Designing a minibinder against a bacterial phosphoesterase

The binder covers a patch of a bacterial phosphoesterase where a short helix lies beside several strands and loops. This surface mixes aromatic and aliphatic side chains with charged ones. The structures and binding outcomes described here all come from computation, and none has been measured.

Target sequence: MRIGVISDTHDNIPKIERAVELFNGEGVEMVLHAGDFISPFTAAPFERLRCKLLGVFGNNDGEKLGLRAKFKEIGEIREDYAYVELSGRRIFLTHKDGLAEPIAESGRYDVVIYGHTHVPEVRRIGETLLINPGEAGGWLKGRSTVAILDLERMQVDLKEI

Starting binder: QSDDDDDDDDGIAAIQRMVDILLNYDVILARLARKYGKDYDPSDPNTLQEVMIDIAREEGIELSESRRKLLLKLIKAFLEELAKQ

In silico complex, binder last:
């Protein structure tokens, strides 16, 4: 099972479109969004996904009702964190970088995904894979990234978009 | 090899419950005020941990030493983020 991992899209519609094309071309079966969409307008490019999206809100997601309404047919956005089991892997999804490392250190999750820092990171803590896909929006550092997660191999491929 | 009683699925539920309690910070503050009045430091992570352990225990969750250590790390990270706002 291959997963698309994206975060901090920050209203960059063209970059979201490129991410969706990449995820569809890779045949990902789900997309995990670690927060900071930001506006409900970001739903439009995500409508072209061939799979469902599960997201969490970030600190800058002020239009939460509008986001939930616009993403209704695309997937689900949860408030603080999400837990999902995919292909027998235990996945913790949060925007909050402060939660991510302690949660990964617990040893009870296979994958911990976070956002917020806008810095891509792939690191192992024990047997837990800790992932930040970076800033898909690319506003702060001029570089837009997402990740492809292979749950069978437990390998992460950072992709520039 | 240490025997780690946190290895089952109840370990995940306990961790997620600790996160849920921490993110409901207003309830923690109300509980602190009820227990101590004004005689506490809301920025002291050990004070928050004490209340959160009590809340967990009331729900039938007895946090192991390793989970209390994890909880203290989560509280410190939360308080640092709060202080930036």

The 85-residue binder starts with its helix 1 lying across target Y81, Y83, R108 and Y109, and its helix 4 against the target helix around L99, P102 and I103. Each round makes several changes to the binder and is compared with the baseline, the best design so far.

1. Q: What happens with D7Q in the N-terminal loop and G11A/I12Y in helix 1? A: Predicted affinity decreases sharply, and the variant has no reliable placement on the target. In the baseline, binder I12 nestles among target Y83, R90, R108 and Y109, while G11 only grazes the target and D7 makes no lasting contact. Tyrosine may be too bulky for position 12, though its effect cannot be separated from the others.

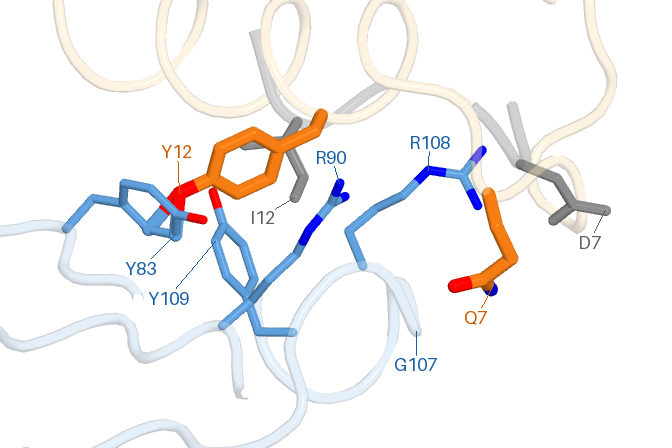
I12Y and D7Q are shown with target Y83, R90, R108 and Y109, with old side chains gray, new ones orange and target residues blue. Each close-up shows one of several predicted models, with close polar atoms joined by dashes; the discussion ignores those that don't recur across predictions.

2. Q: How does D4K/D20G/R67Q fare, spread over the loop, helix 1 and helix 4? A: It is predicted to be strongly deleterious, with no dependable bound structure. R67Q removes a positive charge near target R108, and binder D4 has no steady contact to lose. D20G, however, deletes a side chain that hydrogen-bonds to target Y81 and rests against it, which is a plausible cost.

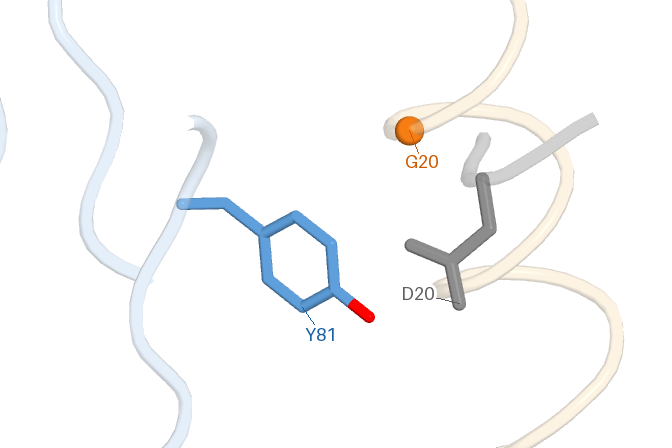
D20G is shown beside target Y81.

3. Q: What about I15V/V19R in helix 1 with L70E/E81A in helix 4? A: The set is computed to be highly unfavorable, and its position on the target is uncertain. Binder V19 and L70 normally meet target Y81 and P102, so charges at these sites probably suit their nonpolar neighbors poorly. I15V also shortens the side chain that lies against target R108 and Y109.

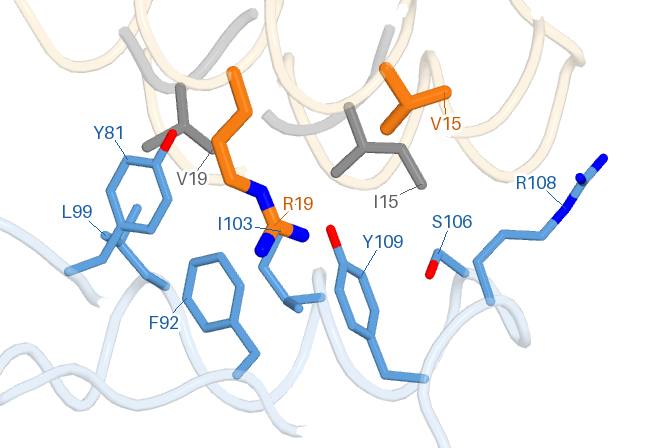
V19R and I15V, laid onto the baseline pose, are shown with target Y81, F92, R108 and Y109.

4. Q: What follows from I12F/I15Q/D20I/L23N, all in helix 1? A: Predicted affinity decreases greatly, and no trustworthy complex emerges. Binder positions 15 and 23 trade hydrocarbon side chains for amides, position 12 gains a ring, and position 20 can no longer hydrogen-bond to target Y81. Any of these could spoil the fit.

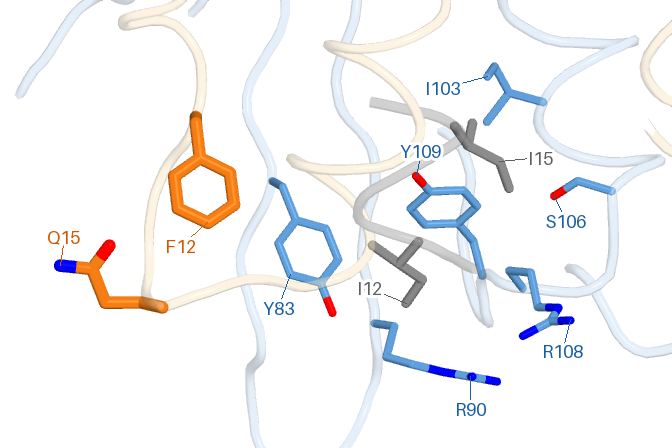
I12F and I15Q, laid onto the baseline pose, are shown with target Y83, R90, R108 and Y109.

5. Q: How does the design respond to D8W/D20L in helix 1 and L74Y in helix 4? A: The effect is computed to be very unfavorable, leaving the binding mode unresolved. Binder L74 sits against target L99, P102 and I103, a nonpolar patch that may lack room for tyrosine. D20L again gives up the hydrogen bond to target Y81.

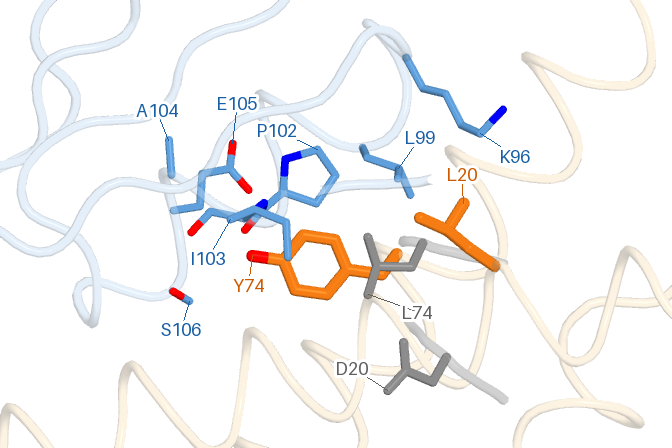
D20L and L74Y, laid onto the baseline pose, are shown with target K96, L99, P102 and I103.

6. Q: What comes of G11Y/Q16L in helix 1 and K73R/E81S in helix 4? A: A large decrease in predicted affinity follows, without a convincing docked structure. Binder Q16 lies against target Y81 and Y83 and hydrogen-bonds to Y109, a bond that a leucine side chain cannot make. That loss may matter, as may the new ring at position 11. K73R keeps the charge that pairs with target E105.

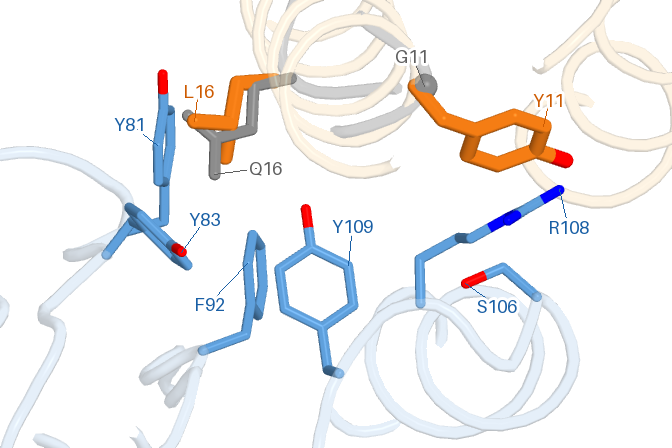
Q16L and G11Y are shown with target Y81, Y83, R108 and Y109.

7. Q: How does D7E/V19I/A77L, in the loop, helix 1 and helix 4, compare? A: It is predicted to be strongly deleterious. Binder I19 reaches beyond target Y81 to F92, L99 and I103, but binder L74 loses its hold on those same L99 and I103. L77 only brushes target G98 and P102, and E7 hardly meets R108. The larger side chains may push helix 4 away, so a gain at one site can be a loss at another.

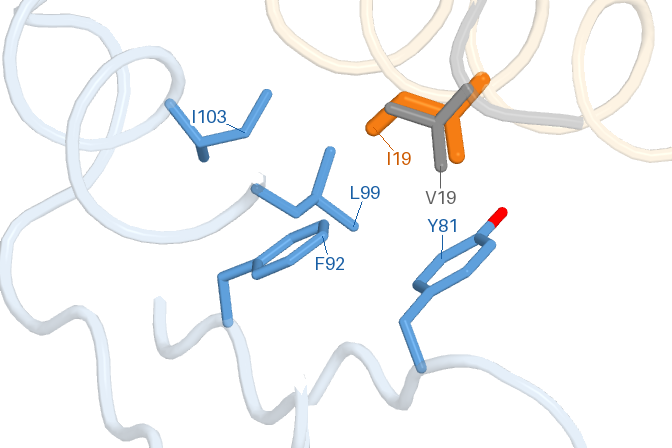
V19I is shown with target Y81, F92, L99 and I103.

8. Q: What does D20E in helix 1 do together with R67E/L74F in helix 4? A: Predicted affinity decreases steeply, and the binder cannot be placed with any certainty. R67E offers an opposite charge to target R108, yet does not rescue the set. The longer acid at position 20 may miss target Y81, or the ring at 74 may crowd target L99, P102 and I103.

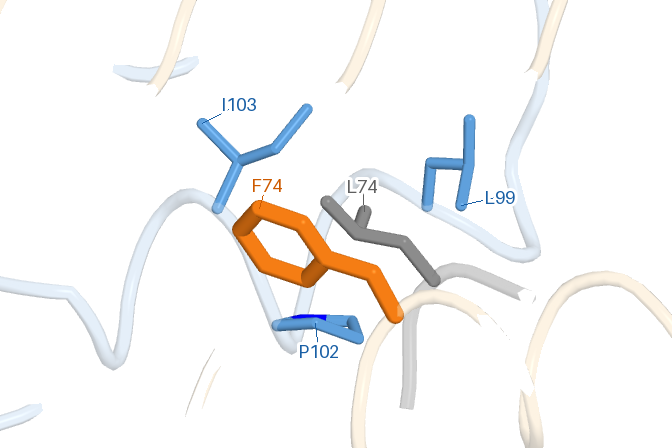
L74F is shown with target L99, P102 and I103.

9. Q: What is the result of G11D/I15Q/L23K in helix 1 and E81N in helix 4? A: The combination is computed to be highly unfavorable, with no credible bound arrangement. I15Q makes the contact with target R108 and Y109 more polar, while L23K puts a positive charge where leucine meets target D80 and K96. Both could weaken the nonpolar face of helix 1.

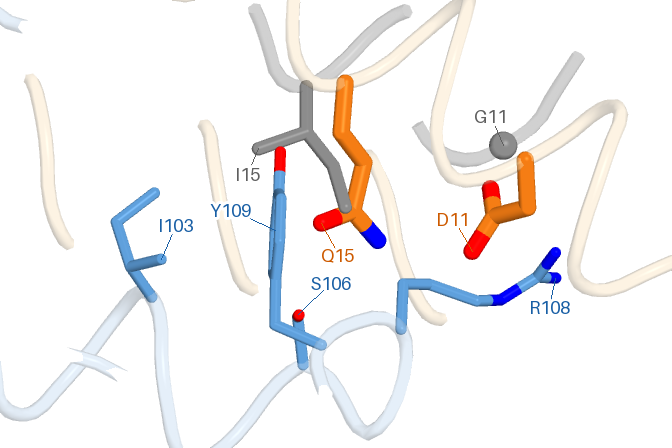
I15Q and G11D, laid onto the baseline pose, are shown with target I103, S106, R108 and Y109.

10. Q: Where does D8E/Q16H/L23M in helix 1, with A77G in helix 4, take the design? A: Predicted affinity increases, and this variant becomes the baseline. Binder H16 keeps the contacts with target Y81 and Y83 and the hydrogen bond to Y109, and its ring also reaches F92. Flexible M23 adds target L99 to D80 and K96. Binder E8 has no steady partner, and G77 only skims target G98.

Elsewhere, binder L70 gains target S106, and binder R67 leaves the like-charged R108. Binder E81 now hydrogen-bonds to the backbone of target D97, despite nearing its negative charge. The small glycine may let helix 4 settle closer, but no single change can take the credit.

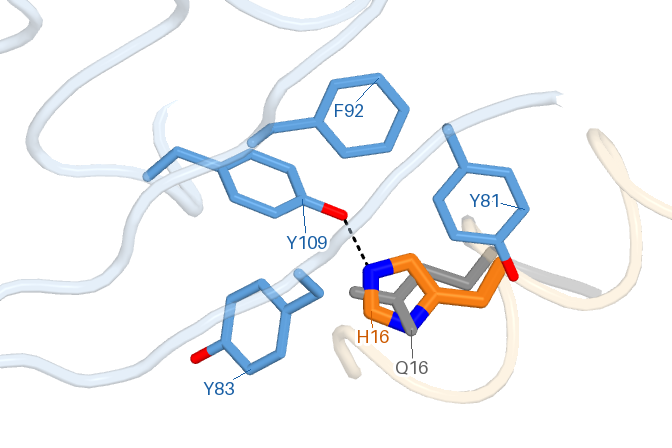
Q16H is shown with target Y81, Y83, F92 and Y109.

11. Q: On this baseline, what do V19G/D20L/M23G in helix 1 and E81S in helix 4 do? A: They are predicted to be severely deleterious, and the complex becomes ill-defined. The glycines remove side chains that meet target Y81, D80, K96 and L99, and may also loosen the helix. Leucine forfeits the bond to target Y81, and serine is probably too short to copy binder E81's hydrogen bonds to target H116 and the D97 and G98 backbone.

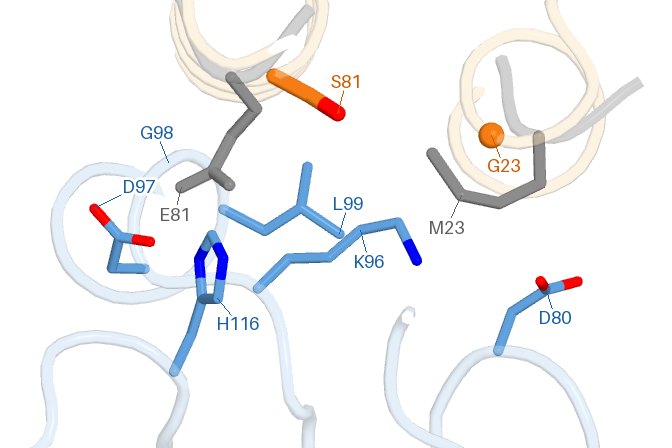
E81S and M23G, laid onto the baseline pose, are shown with target D80, K96, D97, G98, L99 and H116.

12. Q: What about V19Y in helix 1 with K73R/L74I/E81L in helix 4? A: Predicted affinity decreases by a wide margin. Binder Y19 adds target D80, F92 and L99 and a hydrogen bond to T94, but helix 4 gives ground. R73 keeps the salt bridge to target E105 while losing P102, and I74 loses target L99. Binder L81 touches target K96 and G98 without glutamate's hydrogen bonds, and binder R67 again nears R108. As in round 7, a larger residue at 19 may compete with position 74.

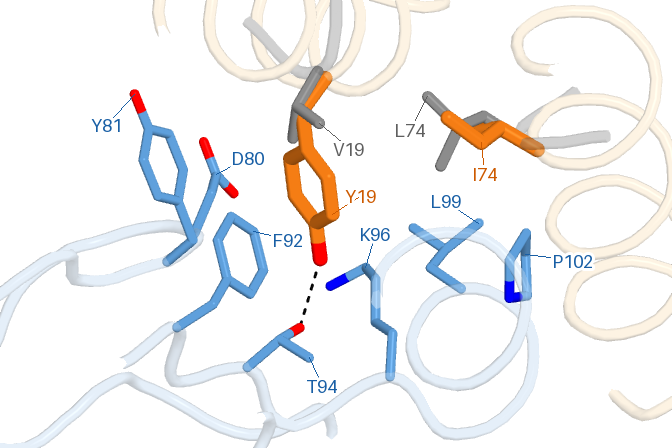
V19Y and L74I are shown with target D80, Y81, F92, T94, L99 and P102.

13. Q: How does H16L/D20Q in helix 1 fare with K84R in helix 4? A: It is computed to be strongly unfavorable. Binder L16 still lies against target Y81, Y83 and F92 but loses the hydrogen bond to Y109, and Q20 keeps only a faint touch on Y81. Binder R84 preserves the salt bridge to target D97. Binder V19 gains target F92, while R67 approaches R108. The lost bonds to the tyrosines are the likeliest explanation.

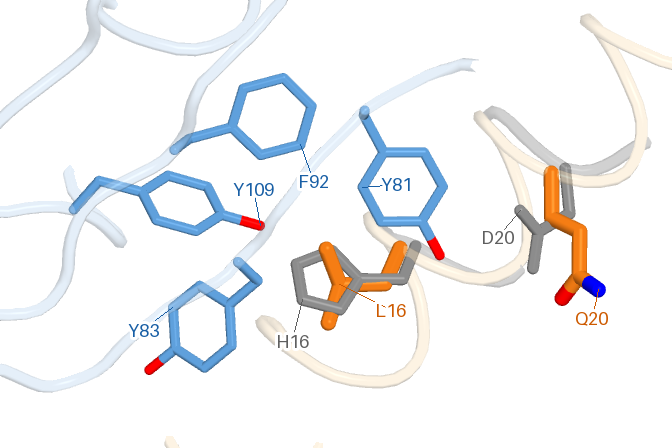
H16L and D20Q are shown with target Y81, Y83, F92 and Y109.

14. Q: What follows from L70V/G77H/F78L, all in helix 4? A: Predicted affinity decreases substantially. The shorter V70 keeps target S106 but loses P102, H77 presses against target G98, and L78 has no lasting contact. Binder M23 loses target K96, L74 loses I103, and binder E81 loses its bond to the D97 backbone, while R67 nears R108. This pattern suggests that helix 4 shifts, perhaps propped up by the histidine.

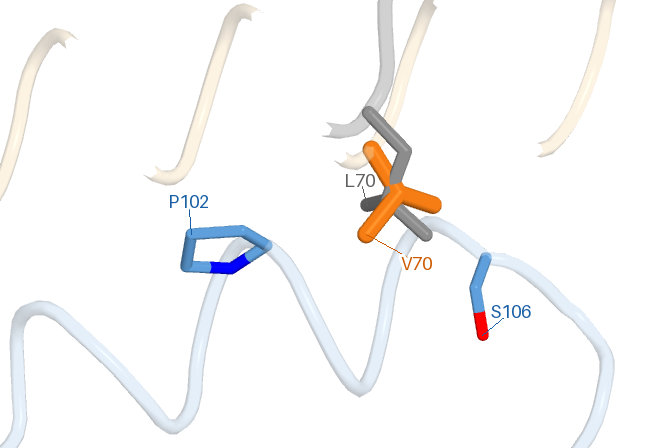
L70V is shown with target P102 and S106.

15. Q: What happens with G11Q in helix 1 and L82E/K84R in helix 4? A: The set is predicted to be beneficial and is carried forward as the baseline. Where glycine has no steady contact, binder Q11 lies along target R108 and hydrogen-bonds to it. Binder E8 gains a salt bridge to the same arginine, although binder D9 moves near the like-charged target E85. Binder E82 just reaches target K96, R84 keeps the bridge to D97, and binder E81 settles against H116. The new grip on R108 is a plausible source of the gain, though it is not isolated.

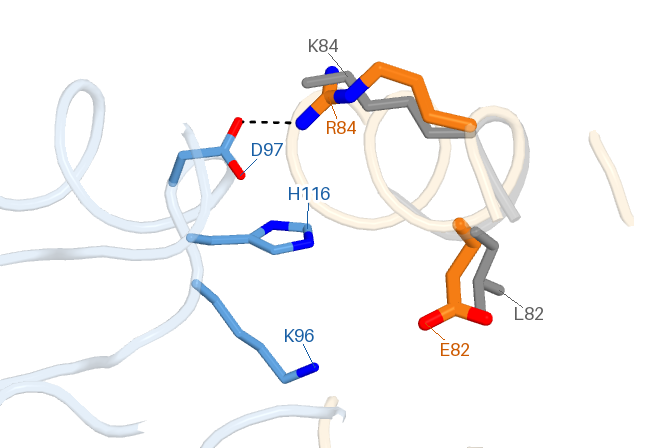
K84R and L82E are shown with target K96, D97 and H116.

16. Q: How does D9E/I12A in helix 1 with F78L/R84A in helix 4 compare? A: A large decrease in affinity is predicted, so the baseline stands. Binder A12 loses target Y83 and R90 and scarcely reaches Y109. E9 escapes target E85 but loses a salt bridge to R90, and A84 loses the one to D97. Binder E8's bridge to R108, M23's contact with L99 and E81's bond to H116 also disappear. New contacts from binder L78 to target K96 and L99, and from binder E81 to D97, apparently cannot compensate.

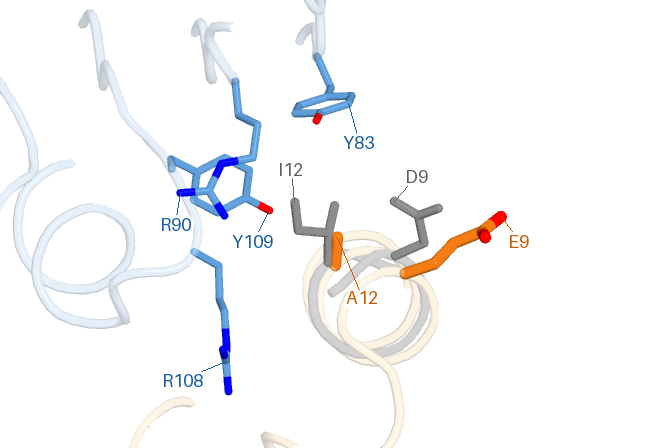
I12A and D9E are shown with target Y83, R90, R108 and Y109.

The best design is that of round 15, which carries D8E/G11Q/Q16H/L23M/A77G/L82E/K84R. Its predicted affinity is far higher than that of the start, and its interface is modelled with confidence.

Final binder: QSDDDDDEDDQIAAIHRMVDILMNYDVILARLARKYGKDYDPSDPNTLQEVMIDIAREEGIELSESRRKLLLKLIKGFLEEEARQ

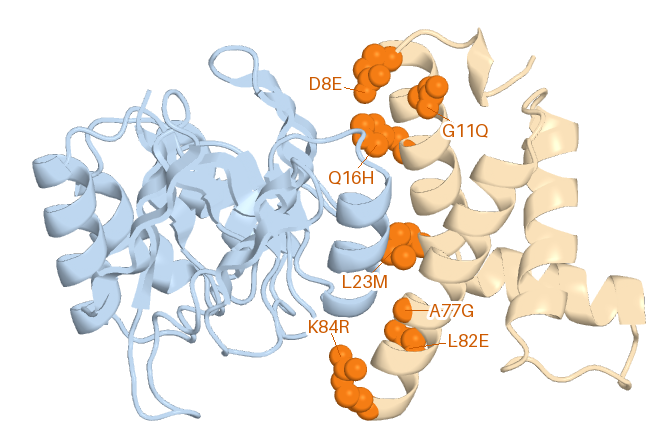
The whole final complex is shown with the target pale blue, the binder pale orange and side chains that differ from the start as orange spheres.

What does this target want from a binder? Because changes always come in groups, the preferences at each position are inferences. On helix 1, the predictions favor moderately sized nonpolar side chains: I12 and I15 by target Y109, V19 on target Y81, and M23 reaching target L99. They also favor hydrogen-bonding partners for the target's tyrosines, H16 for Y109 and D20 for Y81. At the helix's beginning, binder E8, D9 and Q11 supply acids and an amide for target R90 and R108.

On helix 4, the predictions favor L70 and L74 around target P102, with a small residue at 77 facing target G98. Binder K73 and a basic residue at 84 pair with target E105 and D97, while binder E81 bonds to target H116 and the nearby backbone.

The predictions argue against aromatic rings at binder positions 12, 19 and 74, bulk at 77, and trimming the nonpolar contacts or making them charged. They also disfavor giving up the hydrogen bonds at 16 and 20, or adding contacts on one helix at the expense of the other.